# Side-chain substitutions in a minibinder against a ribosomal L51/S25/CI-B8 domain protein

The target is a ribosomal protein L51/S25/CI-B8 domain protein from Oligohymenophorea, and the sequence used may be a single domain of it. Its site combines an exposed β-strand edge with a neighboring helix.

Target sequence: MSSWQKLIGTNLRELRFVFCQNSQRSLGLRNYIAKNYWNLKNQNPNFPLIVRECEEADPYIIARYQYGVEKKAFAANNNEAEIENIIKTLVEQSNKVNNQMQK

The starting minibinder has 86 residues: DEDIEFSENGPVDLYLIPHKGKKYIVLRVEYEDEDTGEIEYYALVLEASPNKPIDFDKLFKLAFKKAIKVGDSFTREDLIKLIDEQ

In silico complex, binder last:
């Protein structure tokens, strides 16, 4: 589980987390990032982990890959474990071809 | 207009910036001028407290209350200048 966290800075160029501070729909994303920001950043010290609070925003996560490719994942009404799986998927989908080559 | 309420004005961005062996939390608030449509940036810089959960409610409230005007642009050089002036 924690092994994918070390790959964030290798596989991605940026992660942005967008949520509303006051909405229940954003609670899982908000809580996950609040608890895990330091762990993720400490494992990827020069990697941009950007948190954006927008009033009334529906929560989402944007991953930026090499060559300017971006993927957006909706995060509304997900619990913390589901949020973690969303982020893991975003990180690992860049990695998928390379991991297959290693097996 | 300095009496801006949390969550009722423009986006707030939170960044973690490493600088000179320390880590800083930077909060940037965007305000749109109603008359011109131009964006004004305000920022607050805090020394980070690693290994603690981030209290977003406190940080965003502090940003709206204490952020200082930077101007109509906000660059990495602006960030570093603010950090060095602490």
């Amino acid at each position: 589980m924690s092994s994918w966290q070390k790959l964030i800075g290798t596989n991605l160029r940026e992660l942005r987390f967008v949520f509303c501070q006051n909405s229940q729909r954003s609670l899982g994303l908000r809580n996950y990032i609040a608890k895990n920001y330091w762990n993720l950043k400490n494992q990827n010290p020069n990697f941009p982990l950007i948190v954006r609070e927008c009033e009334e925003a529906d929560p989402y996560i944007i991953a930026r890959y090499q060559y300017g490719v971006e993927k957006k994942a909706f995060a509304a009404n997900n619990n913390e474990a589901e949020i973690e799986n969303i982020i893991k998927t975003l990180v690992e989908q860049s990695n998928k071809v390379n991991n297959q080559m290693q097996k | 207009d300095e009496d801006i309420e949390f969550s009722e004005n423009g986006p707030v961005d939170l960044y973690l910036i490493p600088h000179k062996g320390k880590k800083y939390i930077v909060l940037r608030v965007e305000y749109e001028d109603e008359d011109t449509g131009e964006i004004e940036y305000y920022a607050l810089v805090l020394e980070a407290s690693p290994n603690k959960p981030i209290d977003f409610d406190k940080l965003f409230k502090l940003a709206f209350k204490k952020a200082i005007k930077v101007g109509d642009s906000f660059t990495r050089e602006d960030l570093i200048k603010l950090i060095d002036e602490q």

On the target, the strand presents I50, V51, R52, E53 and C54, with R16, F19 and Q21 nearby. The helix presents I33, A34, Y37, W38, K41 and N42. All structures and binding outcomes here come from prediction rather than experiment. Each design is made from, and compared with, the best one so far, called the baseline.

## 1. F56N

F56N, in the binder's second helix, is computed to be unfavorable. The phenylalanine rests against a hydrophobic patch formed by target F19, I33, A34 and V51. With asparagine, the binder cannot be placed reliably, probably because a small polar amide covers this patch poorly.

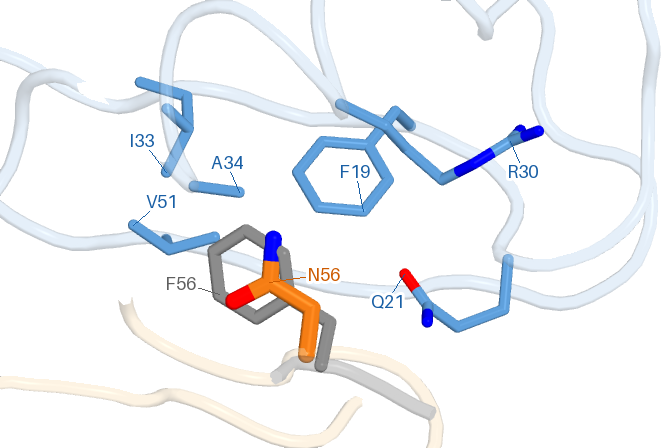
F56N near target F19, I33, A34 and V51, with the old side chain in gray, the new one in orange and target residues in blue. Here and below, any dashes link polar atoms that lie close in one sampled model; the discussion ignores those that don't recur across predictions.

## 2. F60H

Predicted affinity falls with F60H, one turn along the same helix. Binder F60 lies against target F19, Q21 and E53, whereas the histidine design yields no dependable complex. Histidine keeps a flat ring but may be too small and polar for this surface. The starting design remains the baseline.

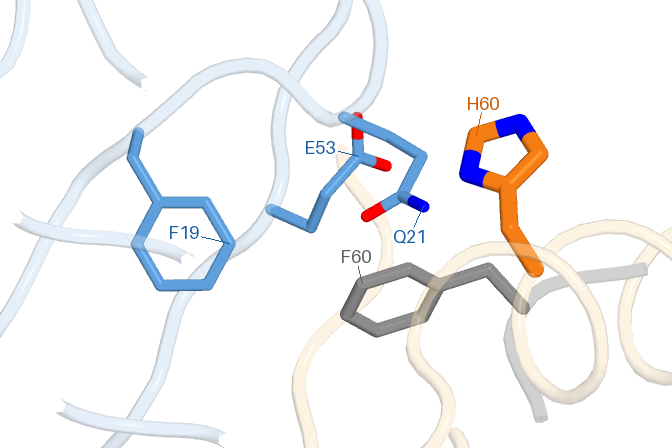
F60H beside target F19, Q21 and E53.

## 3. L14F

With L14F, in the binder's first strand, the modelled interface improves. Leucine contributes a backbone hydrogen bond to target V51. Phenylalanine keeps that bond and adds packing against target Y37 and V51, so its ring appears to bridge the helix and strand.

Elsewhere, binder K23, F56 and D57 gain contact with target W38, Y37 and Q21, respectively. Binder F6 and I25 lose their packing, and binder L16 loses a backbone hydrogen bond to target Y37. L14F is carried forward.

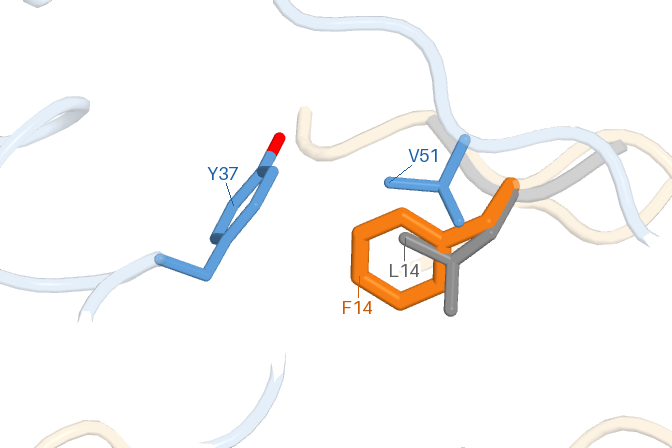
L14F beside target Y37 and V51.

## 4. S49D

Predicted affinity rises sharply with S49D, in the binder's third strand. Serine and aspartate both only graze target W38, so the contacts do not explain the gain. Aspartate might steady the adjoining loop or act through longer-range electrostatics, but both ideas are conjecture. The baseline now carries L14F+S49D.

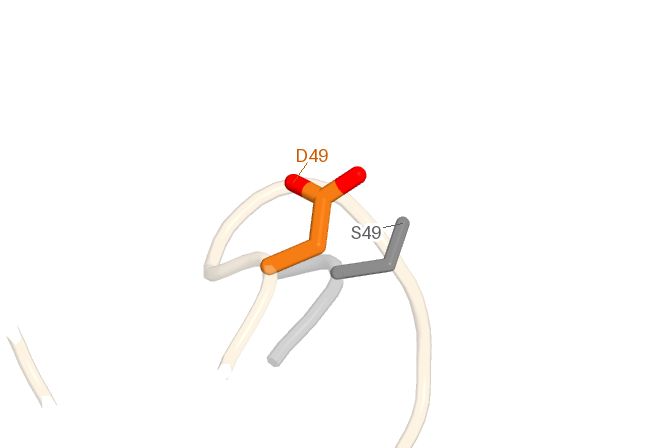
S49D, with no target residue close enough to draw.

## 5. F14L

F14L restores the original leucine, and the modelled interface deteriorates markedly. Leucine touches target Y37 but loses both the packing and the backbone hydrogen bond with V51. Binder Y15 also leaves target I50, and binder L16 loses a backbone hydrogen bond to target K41. The phenyl ring may therefore help seat the whole strand. F14 stays.

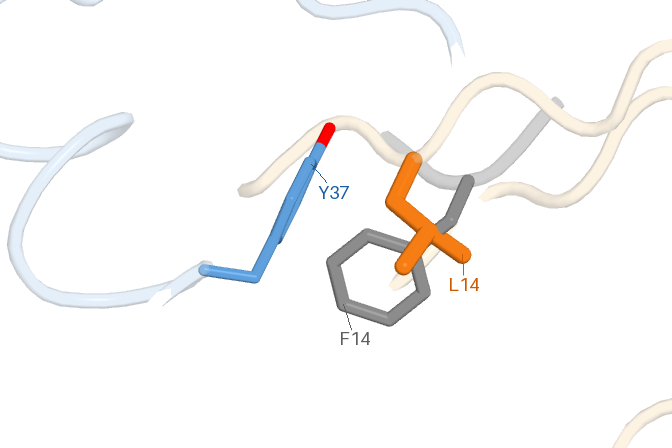
F14L near target Y37, with the old binder laid onto the new pose.

## 6. F56W

Predicted affinity falls with F56W. Tryptophan meets the same target residues as phenylalanine does in this baseline, namely I33, A34, Y37 and V51, but binder K23 and A48 lose contact with target W38. The larger ring plausibly fits its own patch at the cost of packing nearby, and the baseline keeps F56.

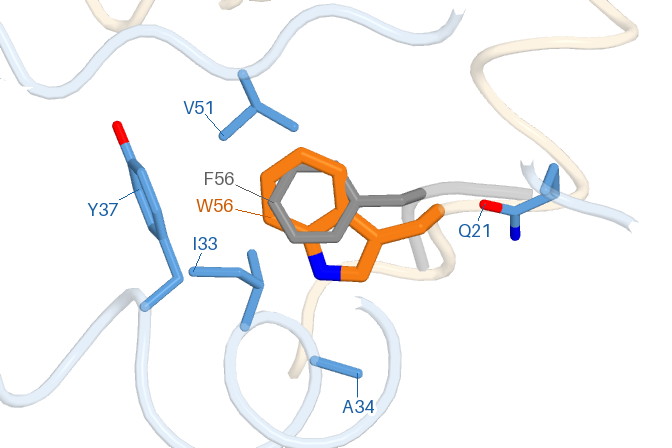
F56W among target I33, A34, Y37 and V51.

## 7. A48W

A48W, in the binder's third strand, is computed to be strongly unfavorable. Both side chains touch target W38. With tryptophan, however, binder P50 and I54 no longer pack there, and binder K52 loses its backbone hydrogen bond to that residue. Alanine, which is retained, seems to leave room for the binder's loop to close around the target ring.

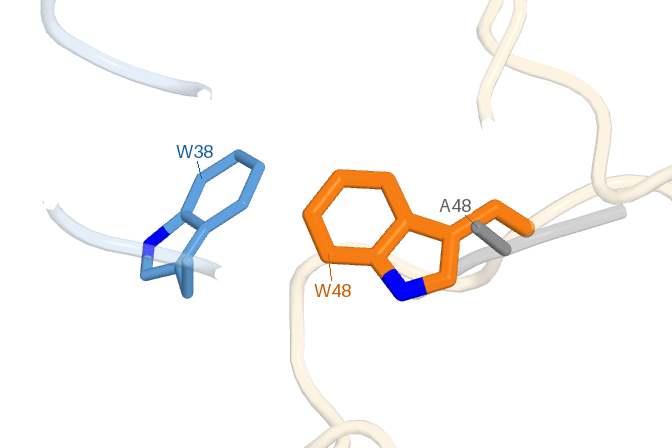
A48W beside target W38.

## 8. F14M

With F14M, predicted affinity falls steeply. Methionine preserves the backbone hydrogen bond and packing with target V51 but loses Y37, while binder F56 trades target Y37 for F19. A flexible hydrophobic chain apparently cannot reproduce the fit of the flat phenyl ring, so the baseline stands.

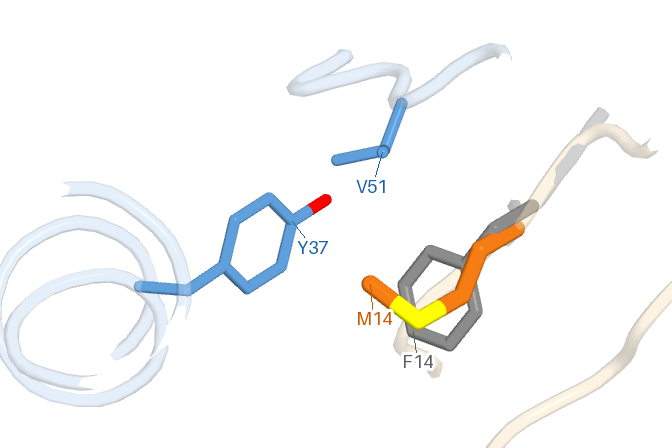
F14M beside target Y37 and V51.

## 9. N9E

N9E, in the loop before the binder's first strand, is computed to be roughly neutral. Neither asparagine nor glutamate makes a persistent contact with the target, which probably explains why the added charge matters little. The substitution is not carried forward.

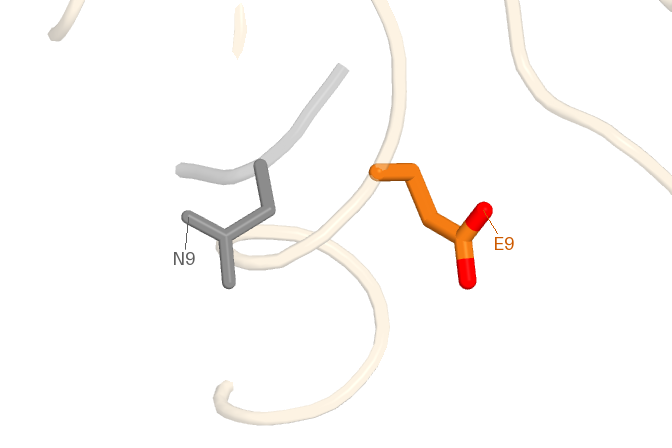
N9E, with the old binder laid onto the new pose and no target residue near enough to draw.

## 10. V12M

V12M, in the binder's first strand, is computed to be highly unfavorable and is not kept. The valine backbone hydrogen-bonds to that of target E53, but the methionine design has no reliable docked arrangement. Although methionine has the same backbone groups, β-branched valine favors an extended conformation and may hold them in position for pairing.

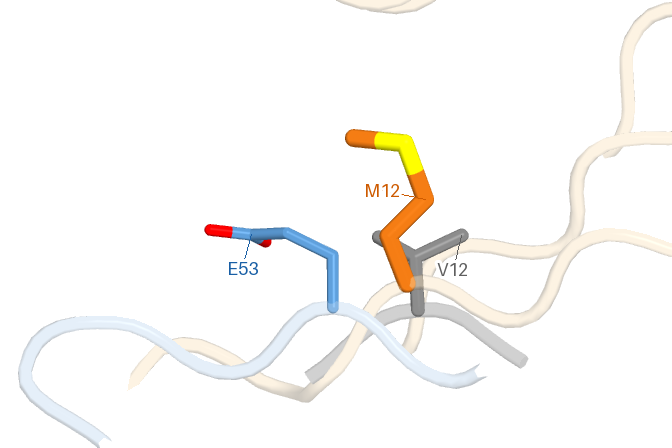
V12M beside target E53.

## 11. F14L+D57A

The modelled interface deteriorates greatly with F14L+D57A. Leucine retains the backbone hydrogen bond to target V51 but loses the packing on Y37 and V51. In the binder's second helix, alanine touches target Q21 as aspartate does. The result resembles F14L alone in design 5 and reveals little about D57A. The pair is set aside.

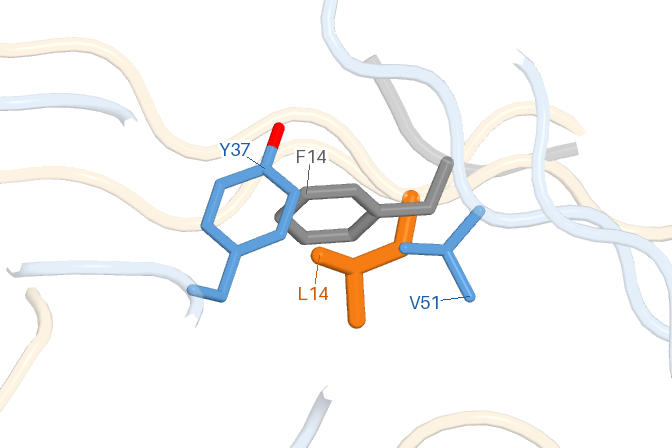
The F14L substitution beside target Y37 and V51.

## 12. D49F+P50K

Predicted affinity falls with D49F+P50K, where the binder's third strand turns into a loop. In the baseline, proline rests on target W38 and aspartate skims it, whereas neither replacement holds a steady target contact. Losing the proline's packing, its rigidity or the aspartate's charge could each matter, and this design cannot separate them. Neither substitution is kept.

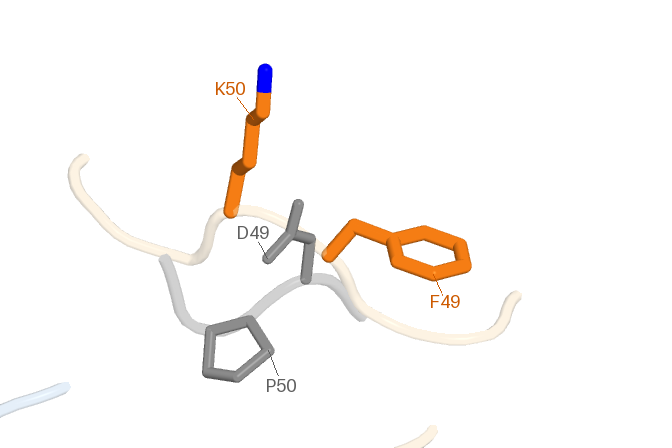
D49F+P50K, with the old binder laid onto the new pose and no target residue within drawing range.

## 13. F14Y+P50I

F14Y+P50I is computed to be strongly unfavorable, leaving the baseline unchanged. Tyrosine keeps the contacts with target V51 but loses Y37, while isoleucine, like proline, packs against target W38. Binder D13 and Y15 also lose their packing on target R52 and I50. The added hydroxyl may displace the strand, although a loop loosened by removing proline could contribute too.

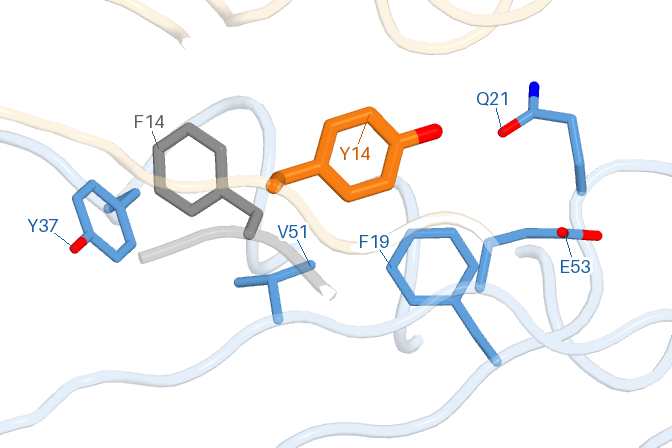
The F14Y substitution among target F19, Q21, Y37, V51 and E53.

## 14. F60R

With F60R, predicted affinity falls sharply. Arginine packs against target E53, forms a salt bridge with it and hydrogen-bonds to its backbone, but gives up phenylalanine's contacts with target F19 and Q21. Binder F14 also loses target Y37. The new polar interactions apparently cannot repay the lost packing, and F60 stays.

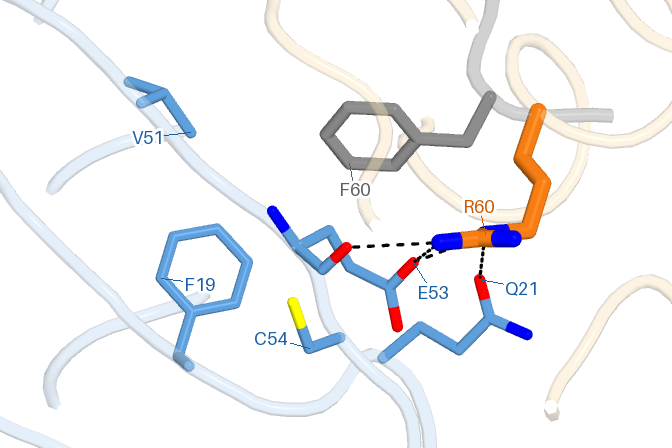
F60R near target F19, Q21 and E53.

## 15. P53A+F56D

P53A+F56D is computed to be highly unfavorable and is discarded. In the baseline, the binder's loop residue P53 only brushes target W38, while F56 covers target I33, A34, Y37 and V51. The new design cannot be docked with confidence. Burying a carboxylate on this patch is a likely cost, though the proline's share is not isolated.

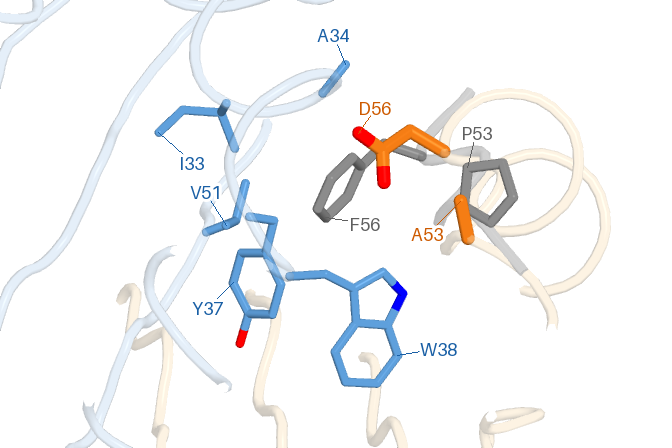
P53A+F56D laid onto the earlier design's pose, near target I33, A34, Y37, W38 and V51.

## 16. K23E+F56E

Predicted affinity falls steeply with K23E+F56E. K23, in the binder's second strand, lies along target W38 and hydrogen-bonds to N42, while binder F56 fills the hydrophobic patch. With glutamate at both positions, no trustworthy complex emerges. Either the shorter, oppositely charged residue at 23 or a buried charge at 56 could be responsible. The baseline holds.

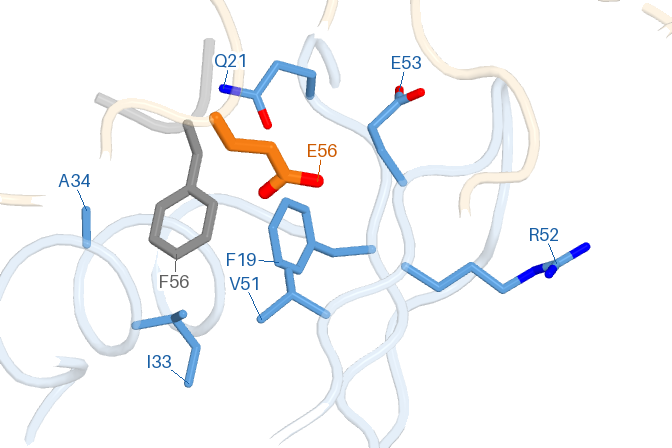
F56E near target F19, I33, A34 and V51, with the variant laid onto the earlier design's pose.

## 17. D57A+F64R

With D57A+F64R, both in the binder's second helix, the modelled interface improves. Alanine preserves aspartate's contact with target Q21. Binder F64 has no lasting target contact, whereas arginine reaches target E53 to form a salt bridge. Unlike design 14, this design pairs with that charge while keeping binder F60. The bridge is a plausible cause, but neither substitution is tested alone. Both join the baseline.

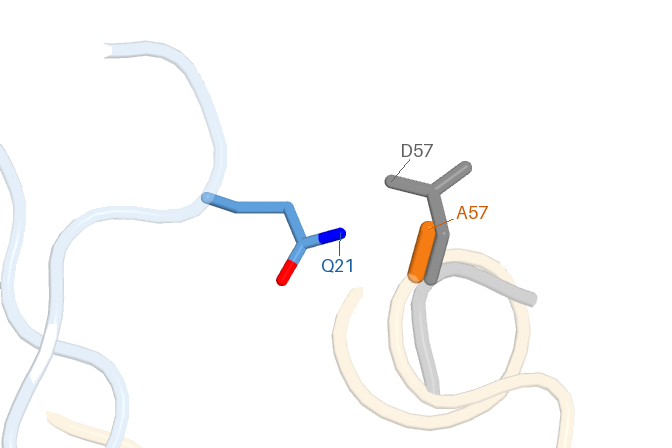
The D57A substitution beside target Q21.

## 18. F74D

Predicted affinity is essentially unchanged by F74D, in a binder loop. Phenylalanine makes no sustained target contact, and aspartate only grazes target R16. Binder R28 no longer sits close to the like-charged target R52, but this brings no clear benefit. The substitution is not adopted.

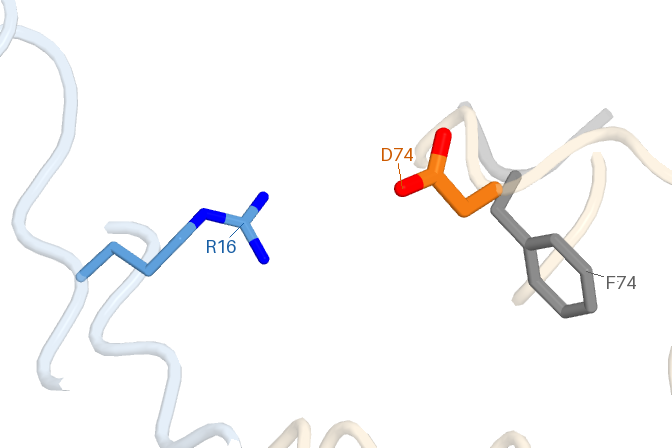
F74D near target R16.

## The final design

The best design overall is design 17, which carries L14F+S49D+D57A+F64R. Its predicted affinity is far above that of the start, and its interface is modelled with confidence.

Final sequence: DEDIEFSENGPVDFYLIPHKGKKYIVLRVEYEDEDTGEIEYYALVLEADPNKPIDFAKLFKLARKKAIKVGDSFTREDLIKLIDEQ

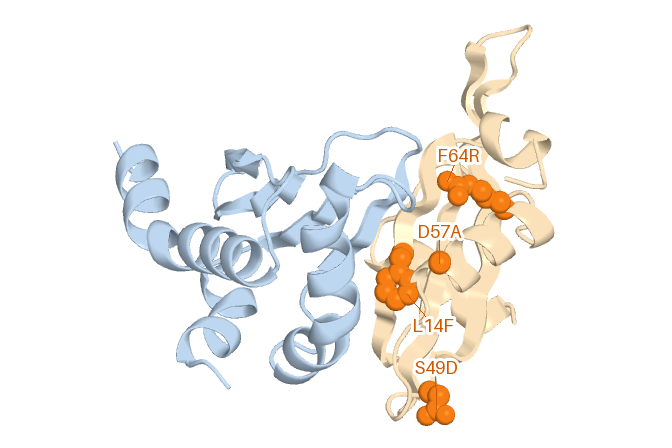
The whole final complex, with the target in pale blue, the binder in pale orange and side chains that differ from the start as orange spheres.

## What this target wants from a binder

The predictions favor a binder strand whose backbone pairs with target E53 and V51 through positions 12 and 14. Valine is preferred to methionine at 12. Phenylalanine at 14 reaches both target Y37 and V51, which leucine, methionine and tyrosine do not in these models. The binder's second helix supplies further phenylalanines at 56, on the hydrophobic patch, and at 60, against target F19.

Around target W38, the models favor a small residue at binder position 48, accompanied by L16, K23, P50 and I54. Aspartate is strongly preferred to serine at 49, for reasons the contacts do not reveal. Complementary charges flank this core: binder D13 pairs with target R16 and R52, binder E30 with target R52, and binder R64, tested only alongside A57, with target E53.

The predictions disfavor polar or charged replacements at binder positions 56 and 60, and the bulk of tryptophan at 48 or 56. They suggest adding salt bridges from otherwise unused positions while leaving the aromatic packing intact.